The target was phosphonoacetate hydrolase, or possibly one domain of it, with the sequence MPTVPACPQCGLENTYVDGAMWICADCGFEWSAGDAAADTTVVRDSNGNVLQAGDTVTVIKDLKVKGSSIPLKQGTVIRNIRLVEDDAEHIEGNSEKIKGLVLKTCFLRKA

The starting binder was an antibody Fv with the sequence VH: QVQLKESGPGLVAPSQSLSITCTVSGFSLTDYDVHWVRQPPGKGLEWLGVIDHDGDTYYNSALMSRLSINRDNSKSQVFLKLNSLQTDDTAIYYCARNIGNGSWSLAYWGQGTLVTVSA VL: DIQMTQSPASLSASVGETVTITCRASENVKRYLAWYQHKQGKSPQLLVYNVYYLAEGVPSRFSGSGSGTQFSLKINSLQPEDFGSYYCQHDLNNVITFGGGTKLEIK

A model of the two together, with the target as the first chain:
């Protein structure tokens, strides 16, 4: 089981400690070992998978959409997601019919 | 094609009540929310309230003591009532429907009806 | 209630110029922000919803930006038909509040 943290910048797990710093071997980002400032920048789906801008996700249950009795149905594909700055609990993305949806990640699964 | 059309009295005396009917087509009142917005002469847009698809109402807090919104789903009509009229209630009154994509962004508007409150 | 402060209250610009209208909310409205155009004698027209997205039929010279409490509407290459009033709007907490409006006059 890997014990290393994911890189706060790129989300990849090719990280190692050098002295007091974690270093991402893929992107070169450095942060403090035990850095609490790696706070909430990693966004994860309902299963714990890391989400990145441009990813595609699916909705895991019917969701009420503001202003309509018509739900966003389970299985709806949300494409080209964007991360919300300083908000690890939401993403923004587009379905086939609806653009600019802001959705909680606990209702999403990475495709 | 979504359409909304307001029908109102035109001229009303102060202290009386205003009643405006919004007749809609191209959607069901049980599927989308219908909002009321007015614009007094020389002023900006002012949201009055909404009746949502479940029939619940929410009002502008400044007007809520005088304002009621009702609907008749079988006639596809929404009704605005504003009591105790004053001359500063003179405005163009609009009904509008939200876009239907997760916000109350108002994508569909009636043409508006002018109501003048004057002795 | 959440206050919406729009600036400038009015501006004049020439055809072909780029203009920016700003909107500040007294509280974080997240992405629940829309922009409208309202020409005298016409119904208001939705331009932008959820901060960034153009409503159907709106020319690409319009764009929205911002987050949280600070938002902007940008109009590139201003056209004669762009004169009129512009309003921002939030719809957080089952309340709609419009900004005070910006009157855009074409020189």
């Amino acid at each position: 089981m890997p014990t290393v943290p994911a890189c706060p910048q790129c989300g990849l797990e090719n990280t190692y400690v050098d002295g007091a710093m974690w270093i991402c071997a893929d992107c070169g980002f450095e942060w403090s070992a035990g850095d609490a400032a790696a706070d909430t920048t990693v966004v994860r789906d309902s299963n714990g998978n890391v989400l990145q801008a441009g990813d595609t996700v699916t909705v895991i249950k019917d969701l009420k959409v503001k202003g309509s009795s018509i739900p966003l149905k389970q299985g709806t594909v949300i494409r080209n997601i964007r991360l919300v700055e300083d908000d690890a609990e939401h993403i923004e993305g587009n379905s086939e019919k609806i653009k600019g949806l802001v959705l909680k990640t606990c209702f999403l699964r990475k495709a | 094609q979504v359409q909304l059309k307001e029908s109102g009295p035109g001229l009303v005396a102060p202290s009386q009540s205003l009643s405006i009917t919004c007749t809609v087509s191209g959607f069901s009142l049980t599927d989308y929310d219908v909002h009321w917005v007015r614009q007094p002469p020389g002023k900006g847009l002012e949201w009055l309230g909404v009746i949502d698809h479940d029939g619940d109402t929410y009002y502008n807090s400044a007007l809520m003591s005088r304002l009621s919104i009702n609907r008749d789903n079988s006639k596809s009509q929404v009704f605005l009532k504003l009591n105790s009229l004053q001359t500063d209630d003179t405005a163009i009154y609009y009904c509008a429907r939200n876009i239907g994509n997760g916000s109350w962004s108002l994508a569909y508007w009636g043409q508006g009806t002018l109501v003048t409150v004057s002795a | 209630d959440i206050q919406m402060t729009q600036s400038p209250a009015s501006l004049s610009a020439s055809v072909g110029e780029t203009v920016t209208i700003t909107c500040r909310a007294s509280e974080n409205v997240k992405r629940y922000l829309a922009w409208y155009q309202h020409k005298q004698g016409k119904s208001p027209q939705l331009l932008v919803y959820n901060v960034y997205y153009l409503a159907e039929g709106v020319p690409s010279r319009f764009s929205g930006s911002g987050s949280g409490t600070q938002f902007s509407l940008k109009i590139n290459s201003l056209q004669p038909e762009d004169f009129g009033s512009y309003y921002c709007q939030h719809d957080l907490n089952n309340v709609i509040t419009f900004g005070g409006g910006t009157k855009l006059e074409i020189k």

The site comprised an exposed target loop from K64 to I70, carrying two lysines, and a neighbouring surface that included R82, E92, K99 and G100. VH gripped the loop, largely through backbone hydrogen bonds, while VL covered the neighbouring surface and formed a salt bridge to K66. Binder residues are marked VH or VL and numbered sequentially along each chain; unmarked residues are the target's. All structures and binding outcomes were predicted by computation, and none was measured.

The first design combined VH H53Y + VL Y32R + VL D91E. Predicted affinity improved greatly. In CDR-H2, VH Y53 lost the histidine's contacts with K64 but still lay against G67, S68 and S69. VL E91 preserved the K66 salt bridge, and VL R32 only grazed V102. Elsewhere, VH N101 gained hydrogen bonds to the backbones of G100 and V102, plausibly a valuable anchor. No single substitution could be credited, and all three were carried forward in the incumbent, the best design so far.

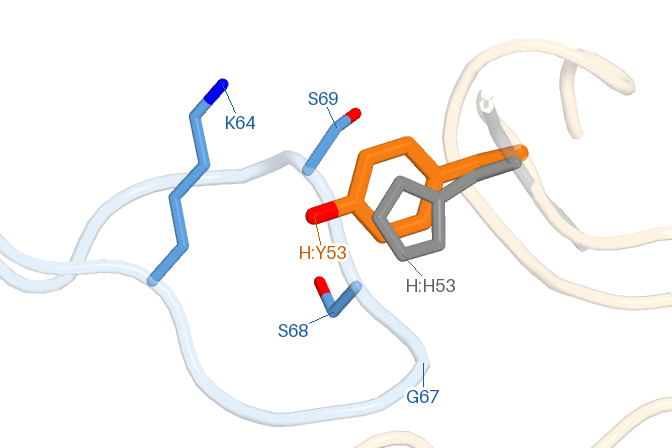
VH H53Y beside K64, G67, S68 and S69, with the old side chain gray, the new one orange and target residues blue. The close-ups each come from a single predicted structure, whose polar contacts are dashed; the text follows the consensus of the predictions, so the two can differ.

Swapping in VL N28F gave a weaker predicted binder. The CDR-L1 asparagine had hydrogen-bonded to D86, whereas phenylalanine found no lasting contact, and nearby packing on R82 and E92 was also lost. An aromatic ring probably had little to offer this acidic loop.

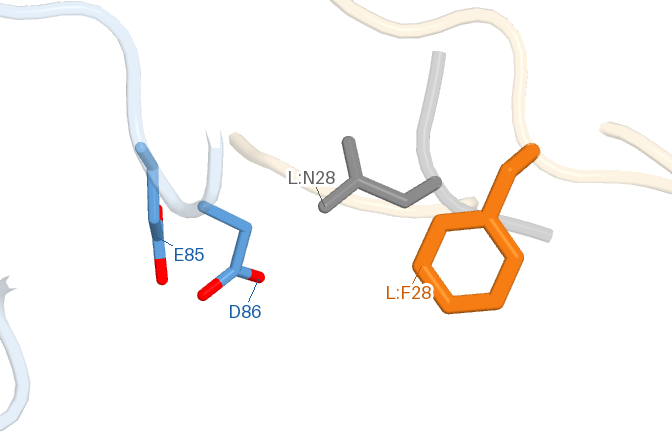
VL N28F with the target's E85 and D86.

VH N101I + VL K30Y + VL Y53T was likely to be highly detrimental to binding. No reliable pose emerged. Isoleucine lacked the amide with which VH N101 bonded to G100, tyrosine removed a positive charge near D86 and D87, and threonine removed the ring resting on K99 and G100. Any of these could have contributed.

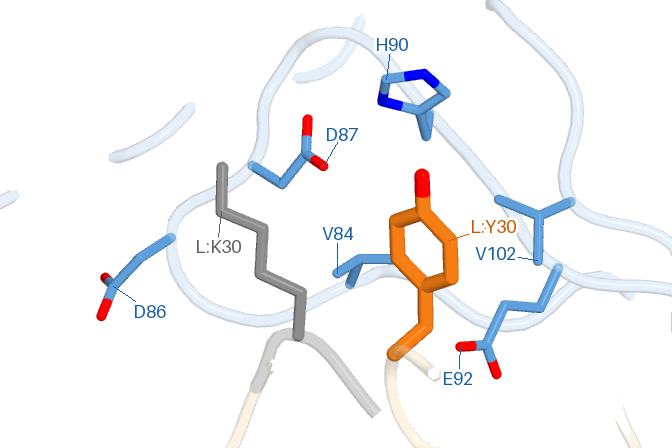
VL K30Y near the target's V84, D86, D87 and E92.

With VH N98D in place, predicted binding rose. This CDR-H3 residue gave up its hydrogen bond to the G67 backbone but stayed against that glycine. Some contacts elsewhere disappeared, while VH D31 and VH D33 gained backbone hydrogen bonds to S68 and G67, and VH Y53 reached K64. A negative charge may have suited the lysine-bearing loop, although it formed no salt bridge. This design became the incumbent.

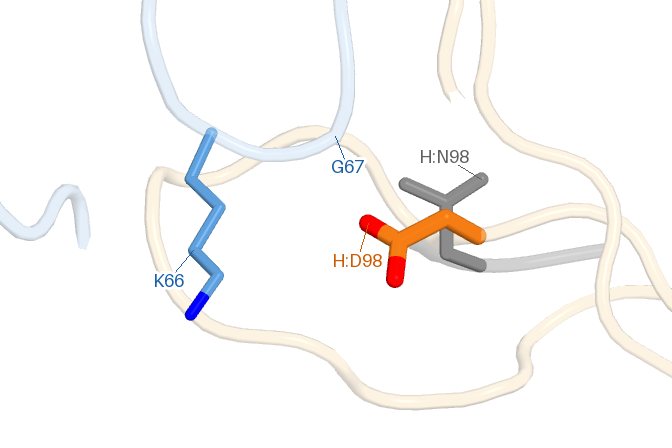
VH N98D beside the target's K66 and G67.

Relative to the incumbent, VL Y49F + VL Y52R + VL Y53R made a far poorer binder in prediction. The complex could not be placed with confidence. Phenylalanine lacked the hydroxyl that had bonded to the K99 backbone, and the arginines replaced CDR-L2 rings lying against R82, K99 and G100. Lost packing and charge repulsion were both plausible causes.

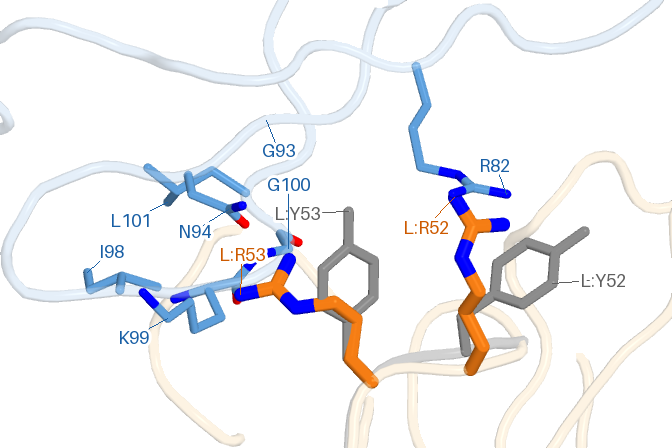
VL Y52R and VL Y53R near the target's R82, K99 and G100.

The next design carried VH S103N. Predicted affinity was essentially maintained. The CDR-H3 serine had only brushed K66 and V102; asparagine settled against V102, while VH Y53 lost a hydrogen bond to the V65 backbone. The two effects may have cancelled, or both been minor. The substitution was not retained.

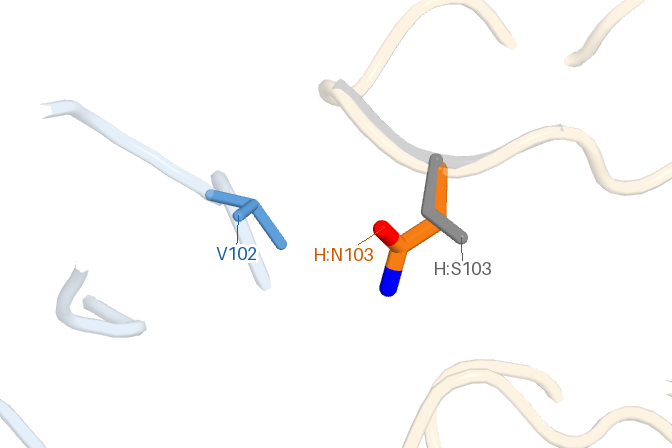
VH S103N beside the target's V102.

Introducing VH Y53H + VH G102D + VL R32Y left a much weaker predicted binder. Two of these restored starting residues: VH H53 touched only S68 and S69, and VL Y32 rested on V102. In CDR-H3, VH D102 kept the backbone bond to K66 and even added contacts, but its neighbour VH N101 lost both bonds to G100 and V102. Local gains apparently did not repay the loss of that anchor, though the responsible substitution was not isolated.

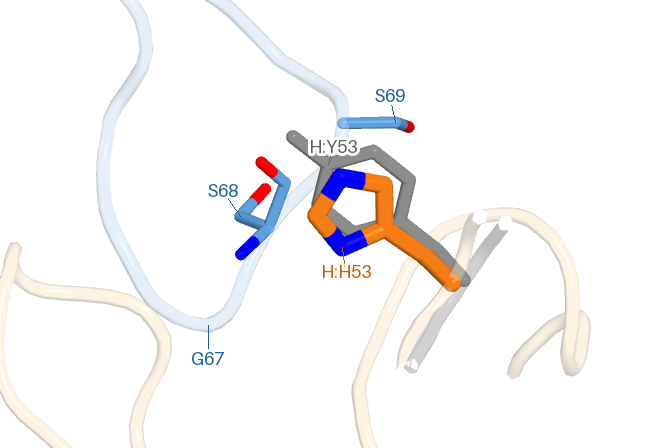
VH Y53H beside the target's G67, S68 and S69.

VH Y53F + VH S103R + VH W104H was expected to be detrimental to binding. VH F53 still covered G67 to S69 but lost K64 and the hydrogen bond to V65. VH R103 gained a salt bridge with E92, and VH H104 offered K66 a smaller ring than tryptophan had, while VL N94 lost its hydrogen bond to that lysine. The new salt bridge seemingly could not offset a looser hold on the loop.

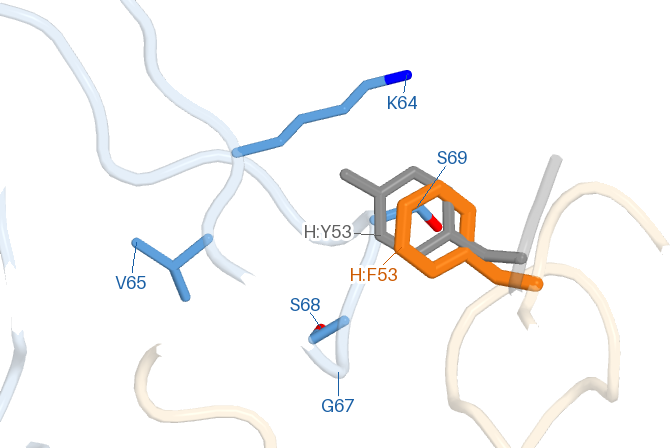
VH Y53F along the target's K64, V65 and G67 to S69.

With VL Y49W in place, predicted binding fell sharply. The framework tyrosine had lain against K99 and hydrogen-bonded to its backbone, and with tryptophan no credible pose remained. The bulkier ring, lacking the hydroxyl, probably could not reproduce that fit.

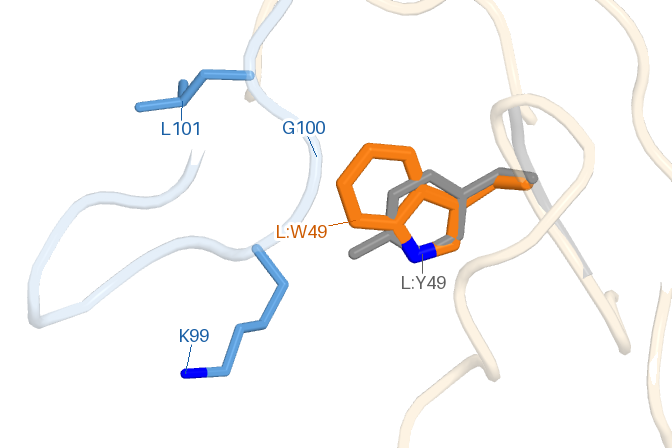
VL Y49W near the target's K99, G100 and L101.

Against the incumbent, VH G102L + VL R31Q + VL R32G was modelled as a far poorer binder. Its pose was uncertain. The VL substitutions removed positive charges near R82 and K66, which might have eased repulsion, but also removed arginine packing on V84 and E92. Leucine added bulk where the VH backbone bonded to K66. These effects could not be separated.

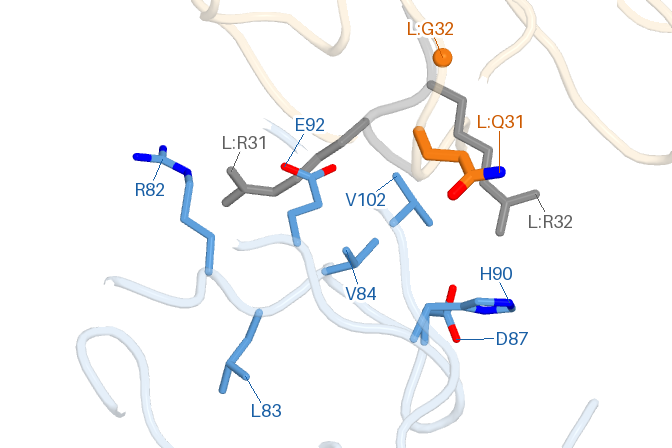
VL R31Q and VL R32G near the target's R82, V84, E92 and V102.

VH Y53D was then tried alone. Predicted affinity worsened greatly, and no dependable pose was found. Tyrosine had spanned K64 and G67 to S69. Aspartate offered a charge complementary to K64, but presumably too little surface to cover the loop.

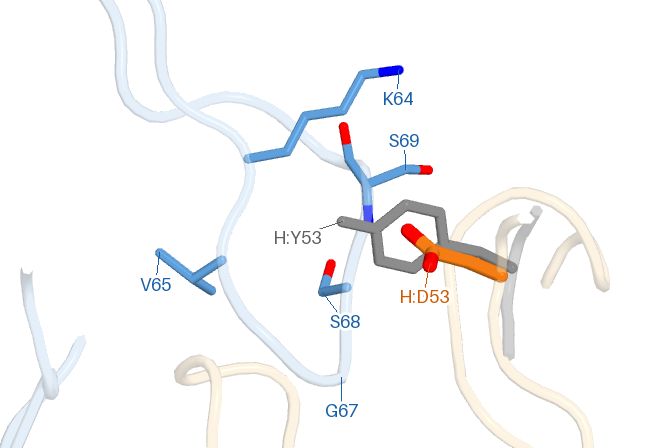
VH Y53D near the target's K64 and G67 to S69.

Swapping in VH G102Y produced a much weaker binder by prediction. The model no longer settled on a pose. Glycine had bonded to K66 backbone to backbone, an approach that may have needed its small size or its conformational freedom. That reading also fitted the designs carrying aspartate and leucine here.

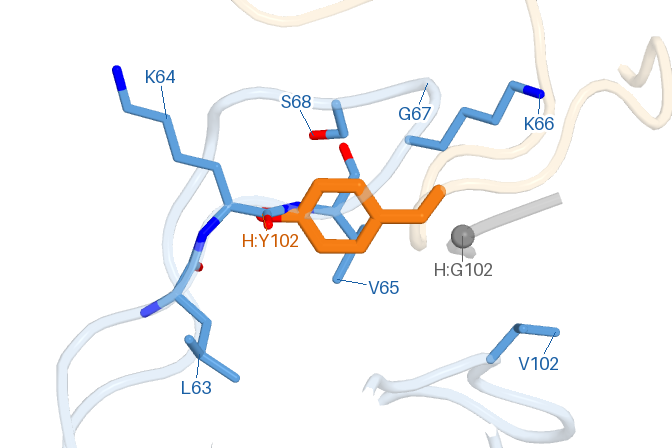
VH G102Y near the target's V65, K66, G67 and V102.

VH Y53S was likely to be very damaging to binding. It too yielded no trustworthy pose. Serine kept a hydroxyl but lacked the ring that had covered the loop. Together with the aspartate result, this suggested that the position depended on broad packing more than on polarity alone.

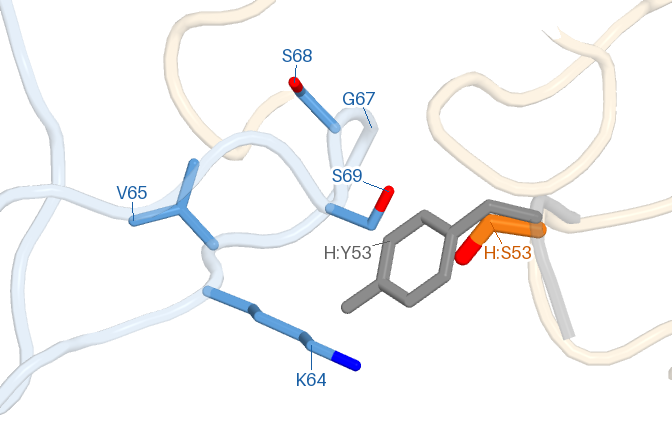
VH Y53S near the target's K64 and G67 to S69.

With VH Y32D + VH G102W + VL K30A in place, computed binding dropped steeply. No convincing complex formed. The design removed a CDR-H1 ring from S68 and I70, put a large side chain at the glycine facing K66, and deleted a lysine that had bonded to the D86 backbone and touched D87. The tryptophan was a likely culprit, given the result for VH G102Y, but was not tested alone.

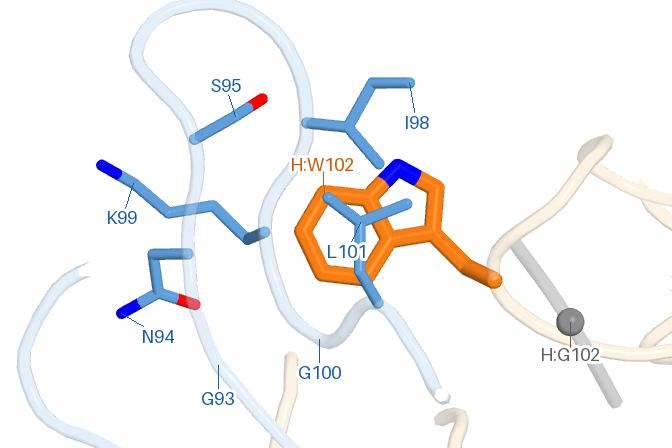
VH G102W near the target's N94 and I98 to L101.

Relative to the incumbent, VH S103F made a poorer predicted binder. Like serine, phenylalanine made only glancing contact with K66 and V102, so its hydrophobic surface apparently went unused. VL Y49 lost its packing on K99, while VL Y53 gained a hydrogen bond to the target's N94. These small shifts did not clearly explain the decline.

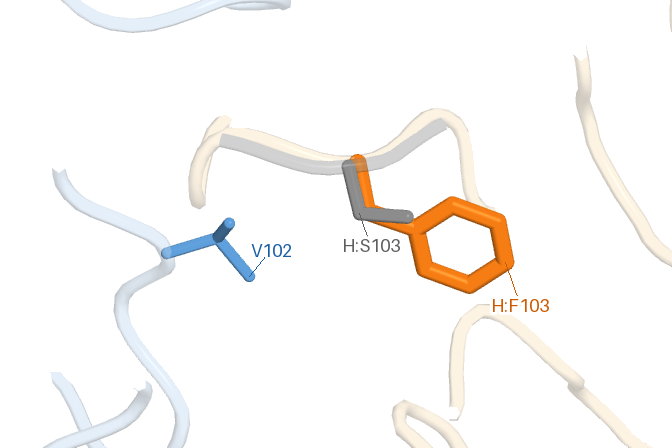
VH S103F beside the target's V102.

The next design carried VL R31A. Predicted affinity improved. The CDR-L1 arginine had lain against V84 and E92, but close to the like-charged R82; alanine scarcely touched V84 and E92. Relief of repulsion probably outweighed the lost packing, which suggested that the earlier design containing VL R31Q had suffered from its other substitutions. This design became the incumbent.

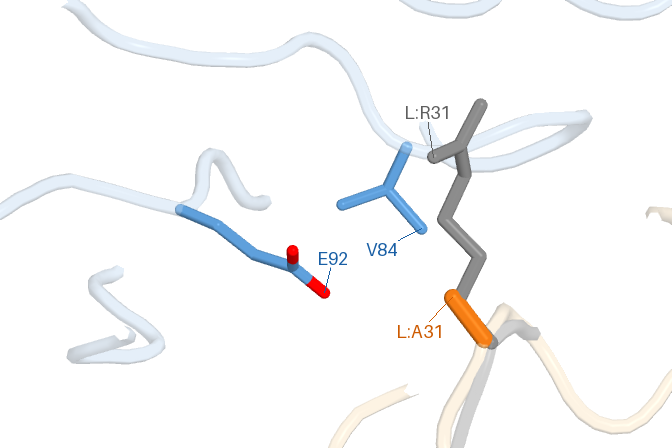
VL R31A beside the target's V84 and E92.

That design was the best overall, predicted to bind far better than the start and with a confidently modelled interface. It carried VH H53Y + VH N98D + VL R31A + VL Y32R + VL D91E, giving the sequence VH: QVQLKESGPGLVAPSQSLSITCTVSGFSLTDYDVHWVRQPPGKGLEWLGVIDYDGDTYYNSALMSRLSINRDNSKSQVFLKLNSLQTDDTAIYYCARDIGNGSWSLAYWGQGTLVTVSA VL: DIQMTQSPASLSASVGETVTITCRASENVKARLAWYQHKQGKSPQLLVYNVYYLAEGVPSRFSGSGSGTQFSLKINSLQPEDFGSYYCQHELNNVITFGGGTKLEIK

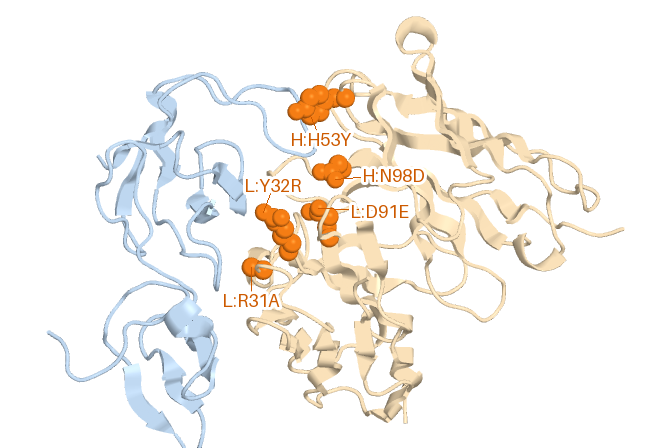
The final complex, with the target pale blue, the binder pale orange and side chains that differ from the start as orange spheres.

The predictions favored a binder that held the K64 to I70 loop by its backbone and covered it with aromatic rings. VH T30, VH D31, VH D33 and VH G102 supplied backbone hydrogen bonds, VH Y32 and VH Y53 supplied packing, and an acidic VH D98 was preferred to asparagine. K66 was met by VH W104, VL E91 and VL N94, while the amide and backbone of VH N101 secured G100 and V102. On the neighbouring surface, the favored design kept VL Y49, VL Y52 and VL Y53 across R82, K99 and G100, polar VL N28 and VL K30 toward the acidic loop, and a small neutral residue at VL 31. The predictions argued against a small polar residue at VH 53, bulk at VH 102, tryptophan at VL 49, phenylalanine at VL 28 or VH 103, and positive charge beside R82.